# A minibinder for a Clostridium phage head-tail joining protein

Our target was a phage head-tail joining protein from Clostridium.

Target sequence: MLLKHIKSSDLKTSVKIQIIGQYKDKDDIPREGIVDEVFKRAKIYTGSSLSLRRQETYNNLGYSIRRLKEVIIRYMELDNKAKVLVDGKVYDIKDYEDIENKKKFLLLICERVE

Starting binder: SLRRRLLRAGRRLLRVLRGASEQQRRLYSRSIDNFEQAIKEVEEQEENGEDDDDAYTDEDLKFELRQFRSFVRKHQNQ

Co-folded model of the target and the binder:
């Protein structure tokens, strides 16, 4: 499996993890928005570059392969709603997985926001 | 060594943020936590050795330092 062979040196694309949270505006009204950003280097696979079996798995889960990216970063805690910015385009982080449960690399399953 | 110098620079930056208000730290805690975790992981790798393919590289540490320095400058200028 590709995920078992990830090296830190494979992470070459700069991305921005946008943490979504609540804040109060000037009128003391609760709003939701970007409350923090974390810069990461990543390895990115487009949905169409995945094996046909893996594409079928994502399709069965309701993802659009055309909008899908797998984004691998160094591990971080993701306990908030978050988005990833890649090449000026915003993706929702729909799910994530601690690769091999080693707290070394995190797989982000990302789908483009319209 | 370069790695040791990078680690010292990283610890210095984290000390700069210790005096920040609790409200500021809460608002930007992910960036601080991410950087602190990176430093801790590199220190553990130096201490324990070995994890060849999973290890942070010098380029990773340089990247984390560069991003965190930019973060610190941005928030000090507010």
């Amino acid at each position: 499996m590709l995920l078992k062979h990830i090296k830190s040196s494979d992470l070459k694309t700069s991305v921005k993890i946008q943490i979504i949270g609540q804040y109060k505006d000037k009128d003391d009204i609760p709003r939701e928005g970007i409350v923090d950003e974390v810069f990461k280097r990543a390895k990115i696979y487009t949905g169409s570059s995945l094996s046909l079996r893996r594409q079928e798995t994502y399709n069965n889960l309701g993802y659009s392969i055309r909008r899908l990216k797998e984004v691998i970063i160094r591990y971080m805690e993701l306990d908030n709603k978050a988005k990833v910015l890649v090449d000026g385009k915003v993706y929702d982080i729909k799910d994530y997985e601690d690769i091999e449960n080693k707290k070394k690399f995190l797989l982000l399953i990302c789908e483009r926001v319209e | 060594s370069l790695r040791r110098r990078l680690l010292r620079a990283g610890r210095r930056l984290l000390r700069v943020l210790r005096g920040a208000s609790e409200q500021q730290r809460r608002l930007y805690s992910r960036s601080i936590d991410n950087f602190e975790q990176a430093i801790k992981e590199v220190e553990e790798q130096e201490e324990n050795g070995e994890d060849d393919d999973d290890a942070y590289t010098d380029e990773d540490l340089k990247f984390e330092l560069r991003q965190f320095r930019s973060f610190v400058r941005k928030h000090q200028n507010q």

Every structure and every effect on binding described here came from computation, not from experiment.

## Around target Phe39, Arg74 and Asp36

We began with binder Gln67 to Asn, and the mutant kept its predicted affinity. This helix 3 residue had rested against target Phe39. The shorter amide also touched target Val38 and hydrogen-bonded to the Phe39 backbone. New polar contacts appeared elsewhere, but binder Arg30 and Ser31 lost hydrogen bonds to target Asp36, so gains and losses may have cancelled. The starting binder remained our working design.

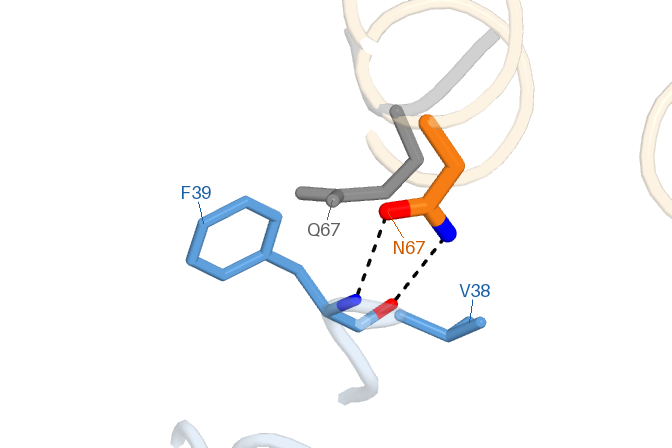
Gln67 to Asn beside target Val38 and Phe39, with the old binder laid onto the new pose and, as in all close-ups, the old side chain gray, the new one orange and target residues blue. Each close-up shows one of several predicted models, with close polar atoms joined by dashes; the text follows the consensus of the predictions, so the two can differ.

The binder bearing Gln45 to Leu, in helix 2, was predicted to engage the target less tightly than the working design. Glutamine had only grazed target Arg74, and the mutant could not be placed reliably. Leucine may have suited these charged surroundings poorly.

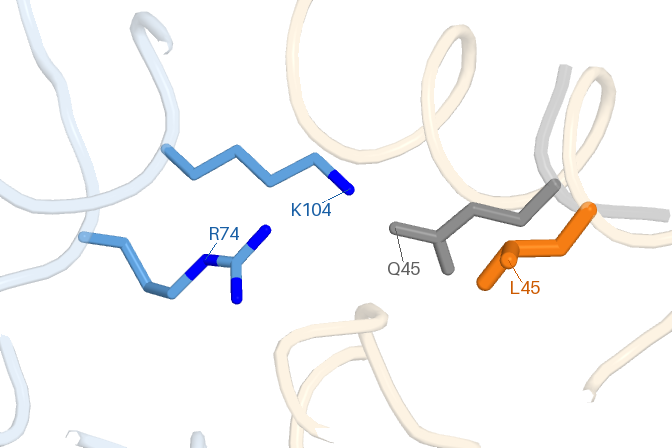
Gln45 to Leu, with target Arg74 and Lys104.

Carrying Tyr28 to Glu, also in helix 2, the binder was predicted to bind like the working design. Tyrosine had brushed target Asp36, and glutamate now put a like charge beside it. Binder Ser31 lost its backbone hydrogen bond to Asp36, but a new salt bridge from binder Glu50 to target Lys104 perhaps compensated.

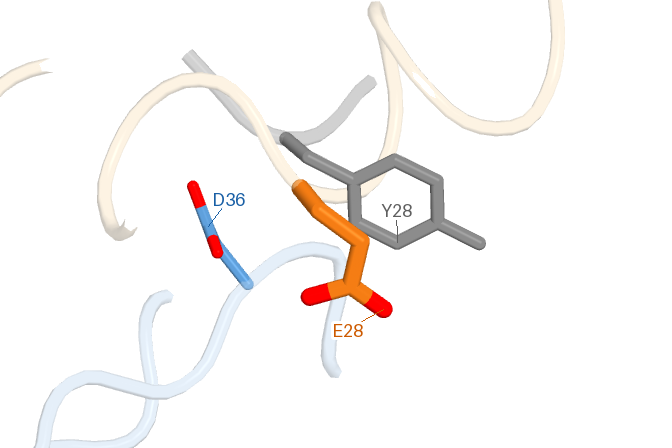
Tyr28 to Glu, with target Asp36.

With Tyr28 to His, predicted binding was far better. Histidine is smaller than tyrosine and can donate a hydrogen bond to a carboxylate, yet here it made only glancing contact with target Val35 and Asp36. The contacts did not explain so large a gain. This mutant became the working design.

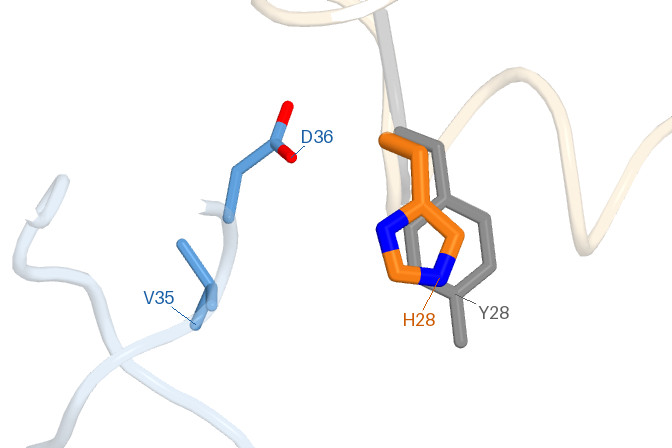
Tyr28 to His, with target Val35 and Asp36.

## Along helix 3

The Phe63 to Met mutant lost a great deal of predicted affinity. The ring had lain across target Phe39, Lys40 and Arg41, whereas methionine reached only Arg41. Binder Asp60 and Glu64 gained contacts, while Ser31 lost its backbone bond to target Asp36. A flexible chain apparently could not replace a broad aromatic face.

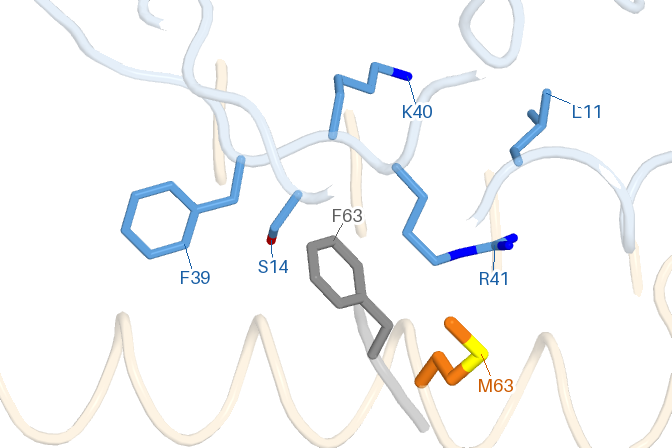
Phe63 to Met, with target Phe39, Lys40 and Arg41.

Gln67 to Asn, now alongside His28, gave a binder expected to hold the target less tightly than the working design. Asparagine still leaned on target Phe39. Binder Ser29 gained a hydrogen bond to target Asp36, but Ser31 lost its bonds to that residue, possibly a poor exchange.

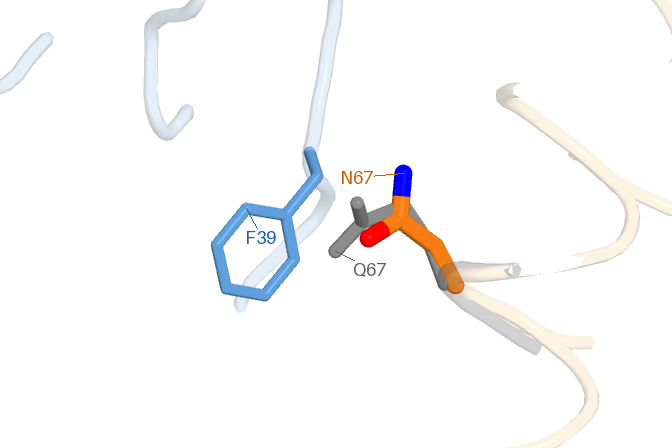
Gln67 to Asn, with target Phe39.

With Asp60 to Glu, the binder bound much like the working design in the model. The longer acid traded a hydrogen bond to target Ser8 for a salt bridge to target Arg74, while the backbone of binder Asp53, Asp54 and Ala55 picked up bonds to Ser8. Either acid seemed to find a partner, and we kept aspartate.

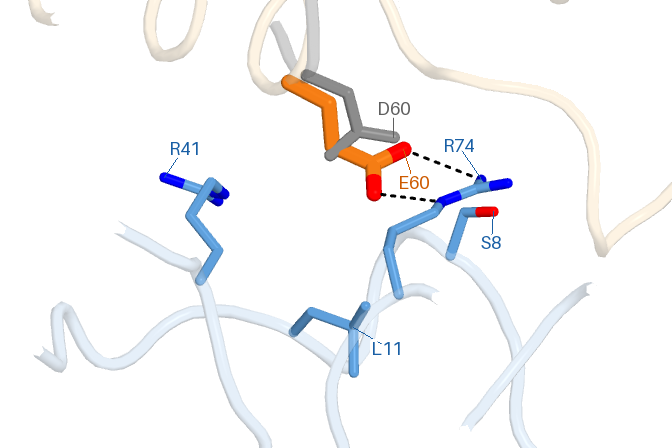
Asp60 to Glu, with target Ser8, Arg41 and Arg74.

## Helix 2 and the loops

After Ser31 to Tyr, computed binding was far worse. This helix 2 serine had hydrogen-bonded to target Asp36 through both backbone and side chain, and to the backbone of target Glu37. No dependable pose emerged for the mutant. Such close approach to a strand probably left no room for a ring.

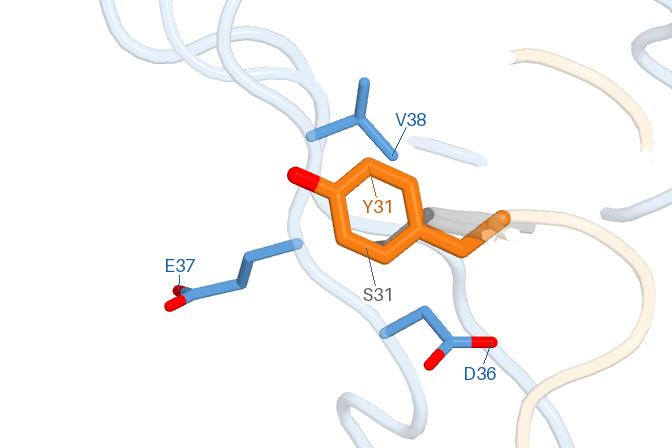
Ser31 to Tyr, with target Asp36, Glu37 and Val38.

The Asp53 to Trp mutant lost predicted affinity. In the loop before helix 3, aspartate had touched target Lys7 and made a backbone-to-backbone hydrogen bond with target Ser8. Tryptophan spread over target Lys4, His5, Ile6 and Lys7, but that bond disappeared, as did binder Arg30's packing against target Asp36. Covering more surface apparently did not repay the losses.

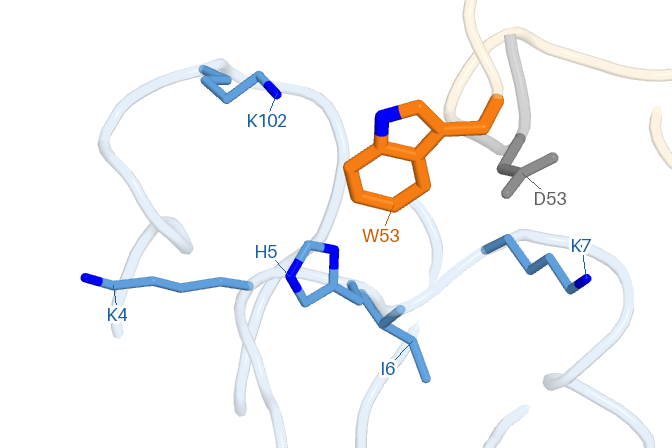
Asp53 to Trp, with target Lys4, His5, Ile6 and Lys7.

Bearing Ser29 to Met in helix 2, the binder was modelled as engaging less tightly than the working design. Both residues merely skimmed target Asp36, so the contacts left the drop unexplained.

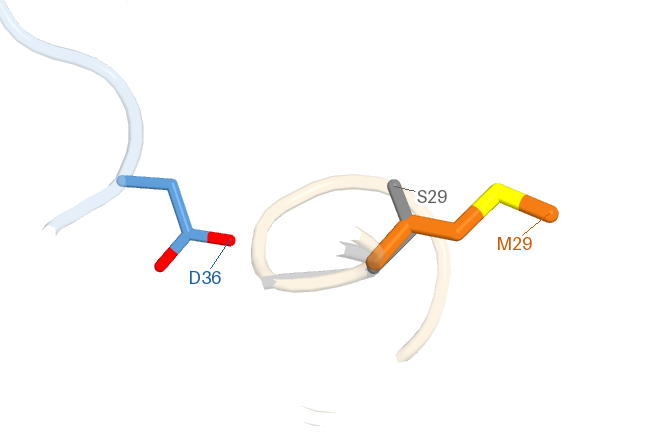
Ser29 to Met, with target Asp36.

Carrying Ala20 to Phe, the binder was predicted to bind better than the working design. Neither residue at this loop position had lasting contact with the target, and binder Glu41 even lost its salt bridge to target Lys104. The ring may have steadied the binder itself, though the contacts could not tell us. We carried Phe20 forward with His28.

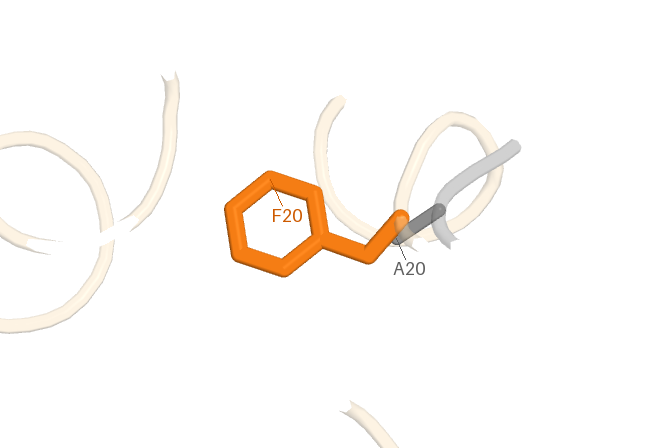
Ala20 to Phe, with no target residue near enough to draw.

## Facing the target strand from Val35 to Arg41

Under Gln67 to Asn on this background, predicted binding was far worse. Asparagine touched target Phe39 and bonded to its backbone, and binder His28 and Glu64 gained contacts. However, binder Arg30 and Ser31 lost backbone bonds to target Asp36, and Ser31 let go of target Glu37. On each background, then, this substitution had disturbed helix 2, at a cost that seemed to depend on the rest of the binder.

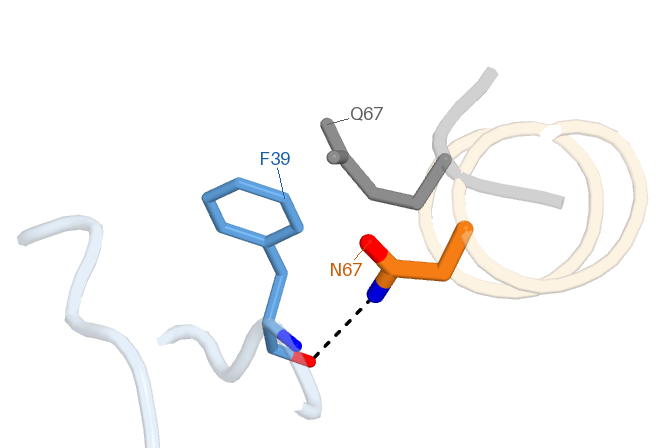
Gln67 to Asn, with target Phe39.

The Gln67 to Ile mutant gave up predicted affinity. Isoleucine sat against target Phe39 just as glutamine had, so the contacts offered no explanation. A more hydrophobic side chain was no automatic advantage beside this ring.

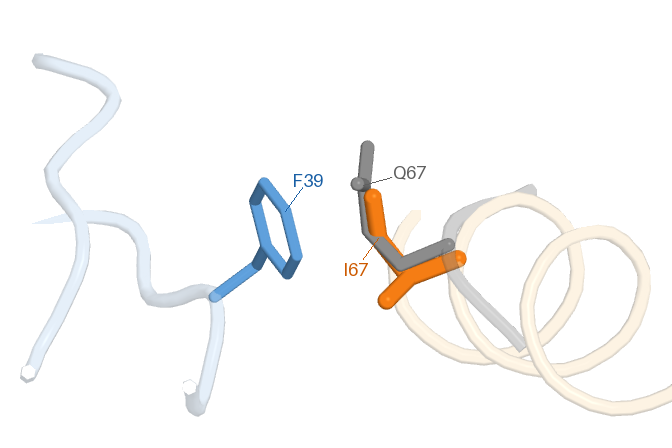
Gln67 to Ile, with target Phe39.

The binder bearing Leu27 to Phe, in helix 2, had a looser predicted grip than the working design. Leucine had lightly touched target Val35 and Asp36, while phenylalanine settled against Val35. That firmer contact did not account for the loss, and the ring may simply have fitted awkwardly.

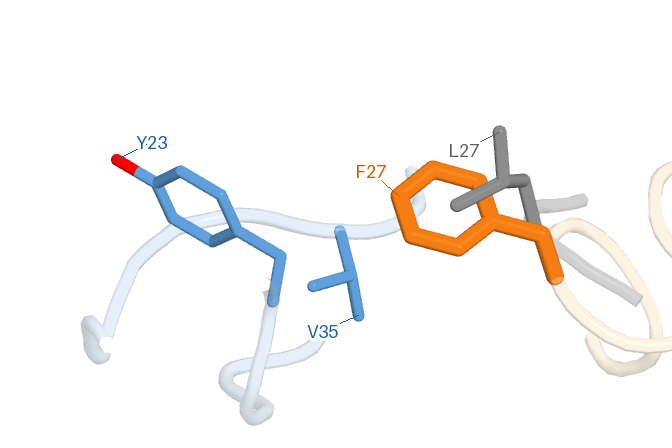
Leu27 to Phe, with target Tyr23 and Val35.

With Phe63 to Asp, the binder was expected to bind far worse than the working design, and its position on the target became uncertain. Target Lys40 and Arg41 might seem to invite an acid. But as with methionine, the substitution removed the ring covering those residues and Phe39, suggesting that packing mattered more here than charge.

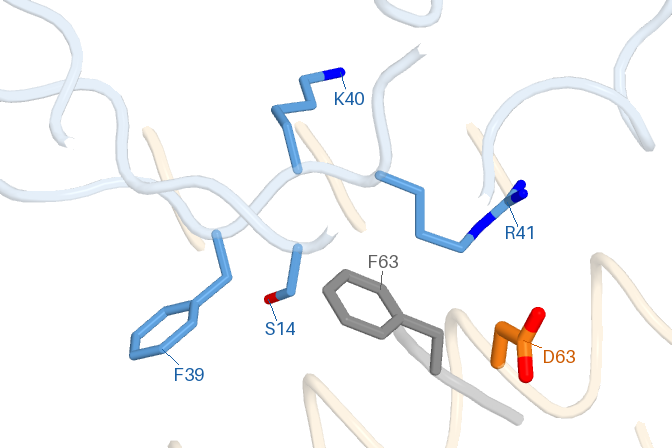
Phe63 to Asp, with target Phe39, Lys40 and Arg41.

Glu59 to Asp, in helix 3, left computed binding essentially unaffected. Both acids sat at the fringe of target Arg41, where length seemed to matter little. We kept glutamate.

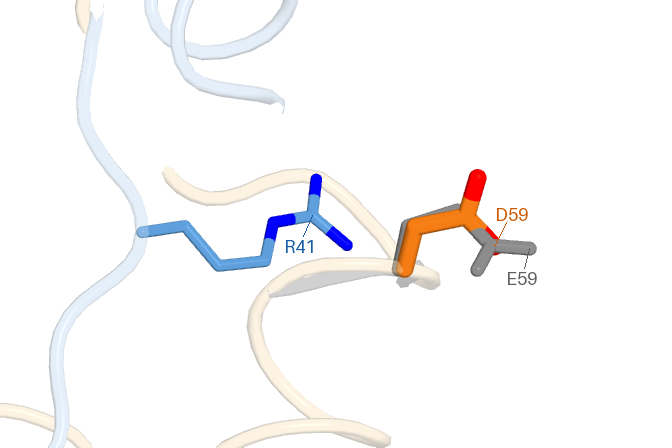
Glu59 to Asp, with target Arg41.

## Near target Lys102 and Asp79

The Asp54 to Val mutant lost much of its predicted affinity and had no trustworthy pose. This loop aspartate had formed a salt bridge with target Lys102, nestled against target Lys104 and Phe105, and bonded through its backbone to target Arg74. Valine removed the charge facing this basic patch, and its branching may also have strained the loop.

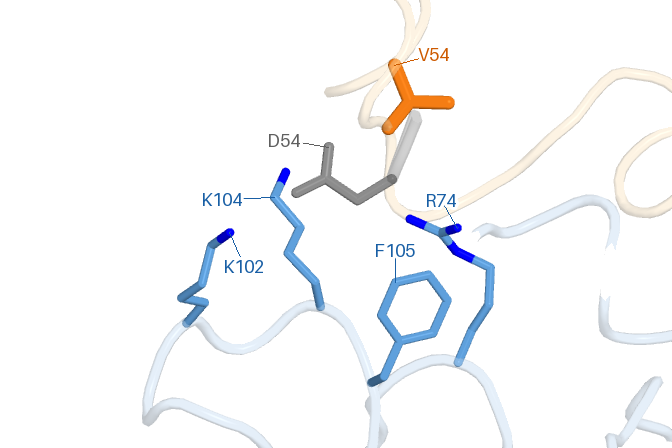
Asp54 to Val, with the mutant laid onto the earlier design's pose beside target Arg74, Lys102, Lys104 and Phe105.

Bearing Arg30 to Ala in helix 2, the binder was predicted to engage more tightly than the working design. Alanine gave up a salt bridge to target Asp79 and a hydrogen bond to target Asn80, but kept the contact with target Ile19 and the backbone bond to Asp36. Binder His28 now packed against Asp36. Perhaps the smaller residue let the helix settle, while the flexible arginine's polar contacts had been worth little. We kept this substitution.

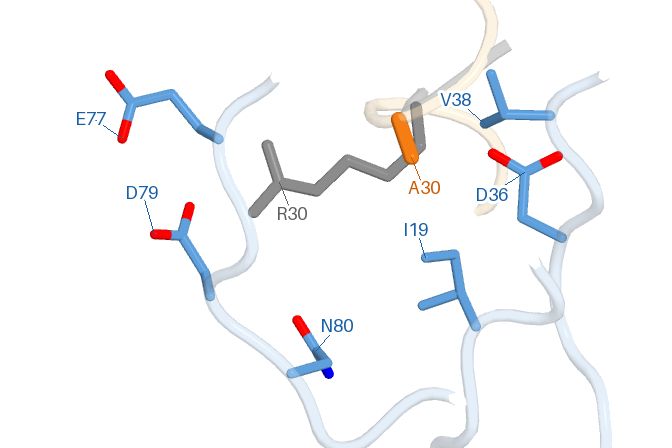
Arg30 to Ala, with target Ile19, Asp36, Asp79 and Asn80.

## The interface as a whole

The best design combined Ala20 to Phe, Tyr28 to His and Arg30 to Ala. Its predicted binding was far better than the starting binder's, and its interface was modelled with confidence.

Final binder: SLRRRLLRAGRRLLRVLRGFSEQQRRLHSASIDNFEQAIKEVEEQEENGEDDDDAYTDEDLKFELRQFRSFVRKHQNQ

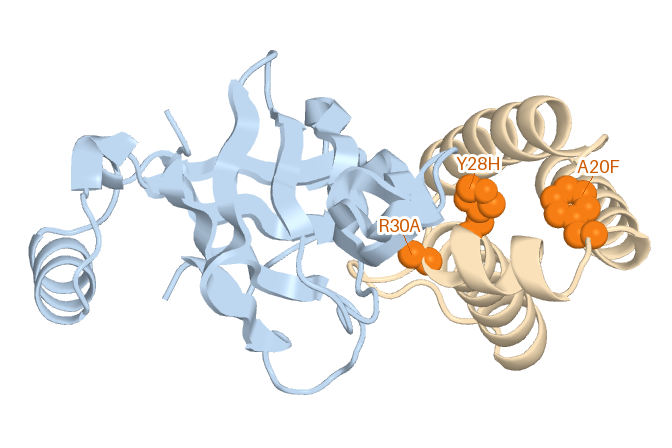
The whole final complex, with the target pale blue, the binder pale orange and side chains that differ from the start as orange spheres.

So what did this target want? Along its strand from Val35 to Lys40, the predictions favored a close-fitting helix 2. That meant small residues at binder positions 30 and 31, with Ser31 hydrogen-bonding to target Asp36 and Glu37. It also meant His28, which in the final model both touched and hydrogen-bonded to Asp36. Binder Asn34, never varied, met target Val38 and Lys40.

Over target Phe39, Lys40 and Arg41, the predictions favored an aromatic ring at binder position 63, with glutamine at 67. Toward the target's basic residues they favored acids: Asp54 near Arg74 and Lys104, and either acid at 60, with the unvaried Glu41 pairing with Arg74. Binder Asp53 held target Ser8 through its backbone, and Phe20 was favored without steadily touching the target.

The changes to avoid, on these predictions, were added bulk at binder positions 27, 29, 31 and 53, hydrophobic replacements at 45 and 54, asparagine or isoleucine at 67, and loss of the ring at 63.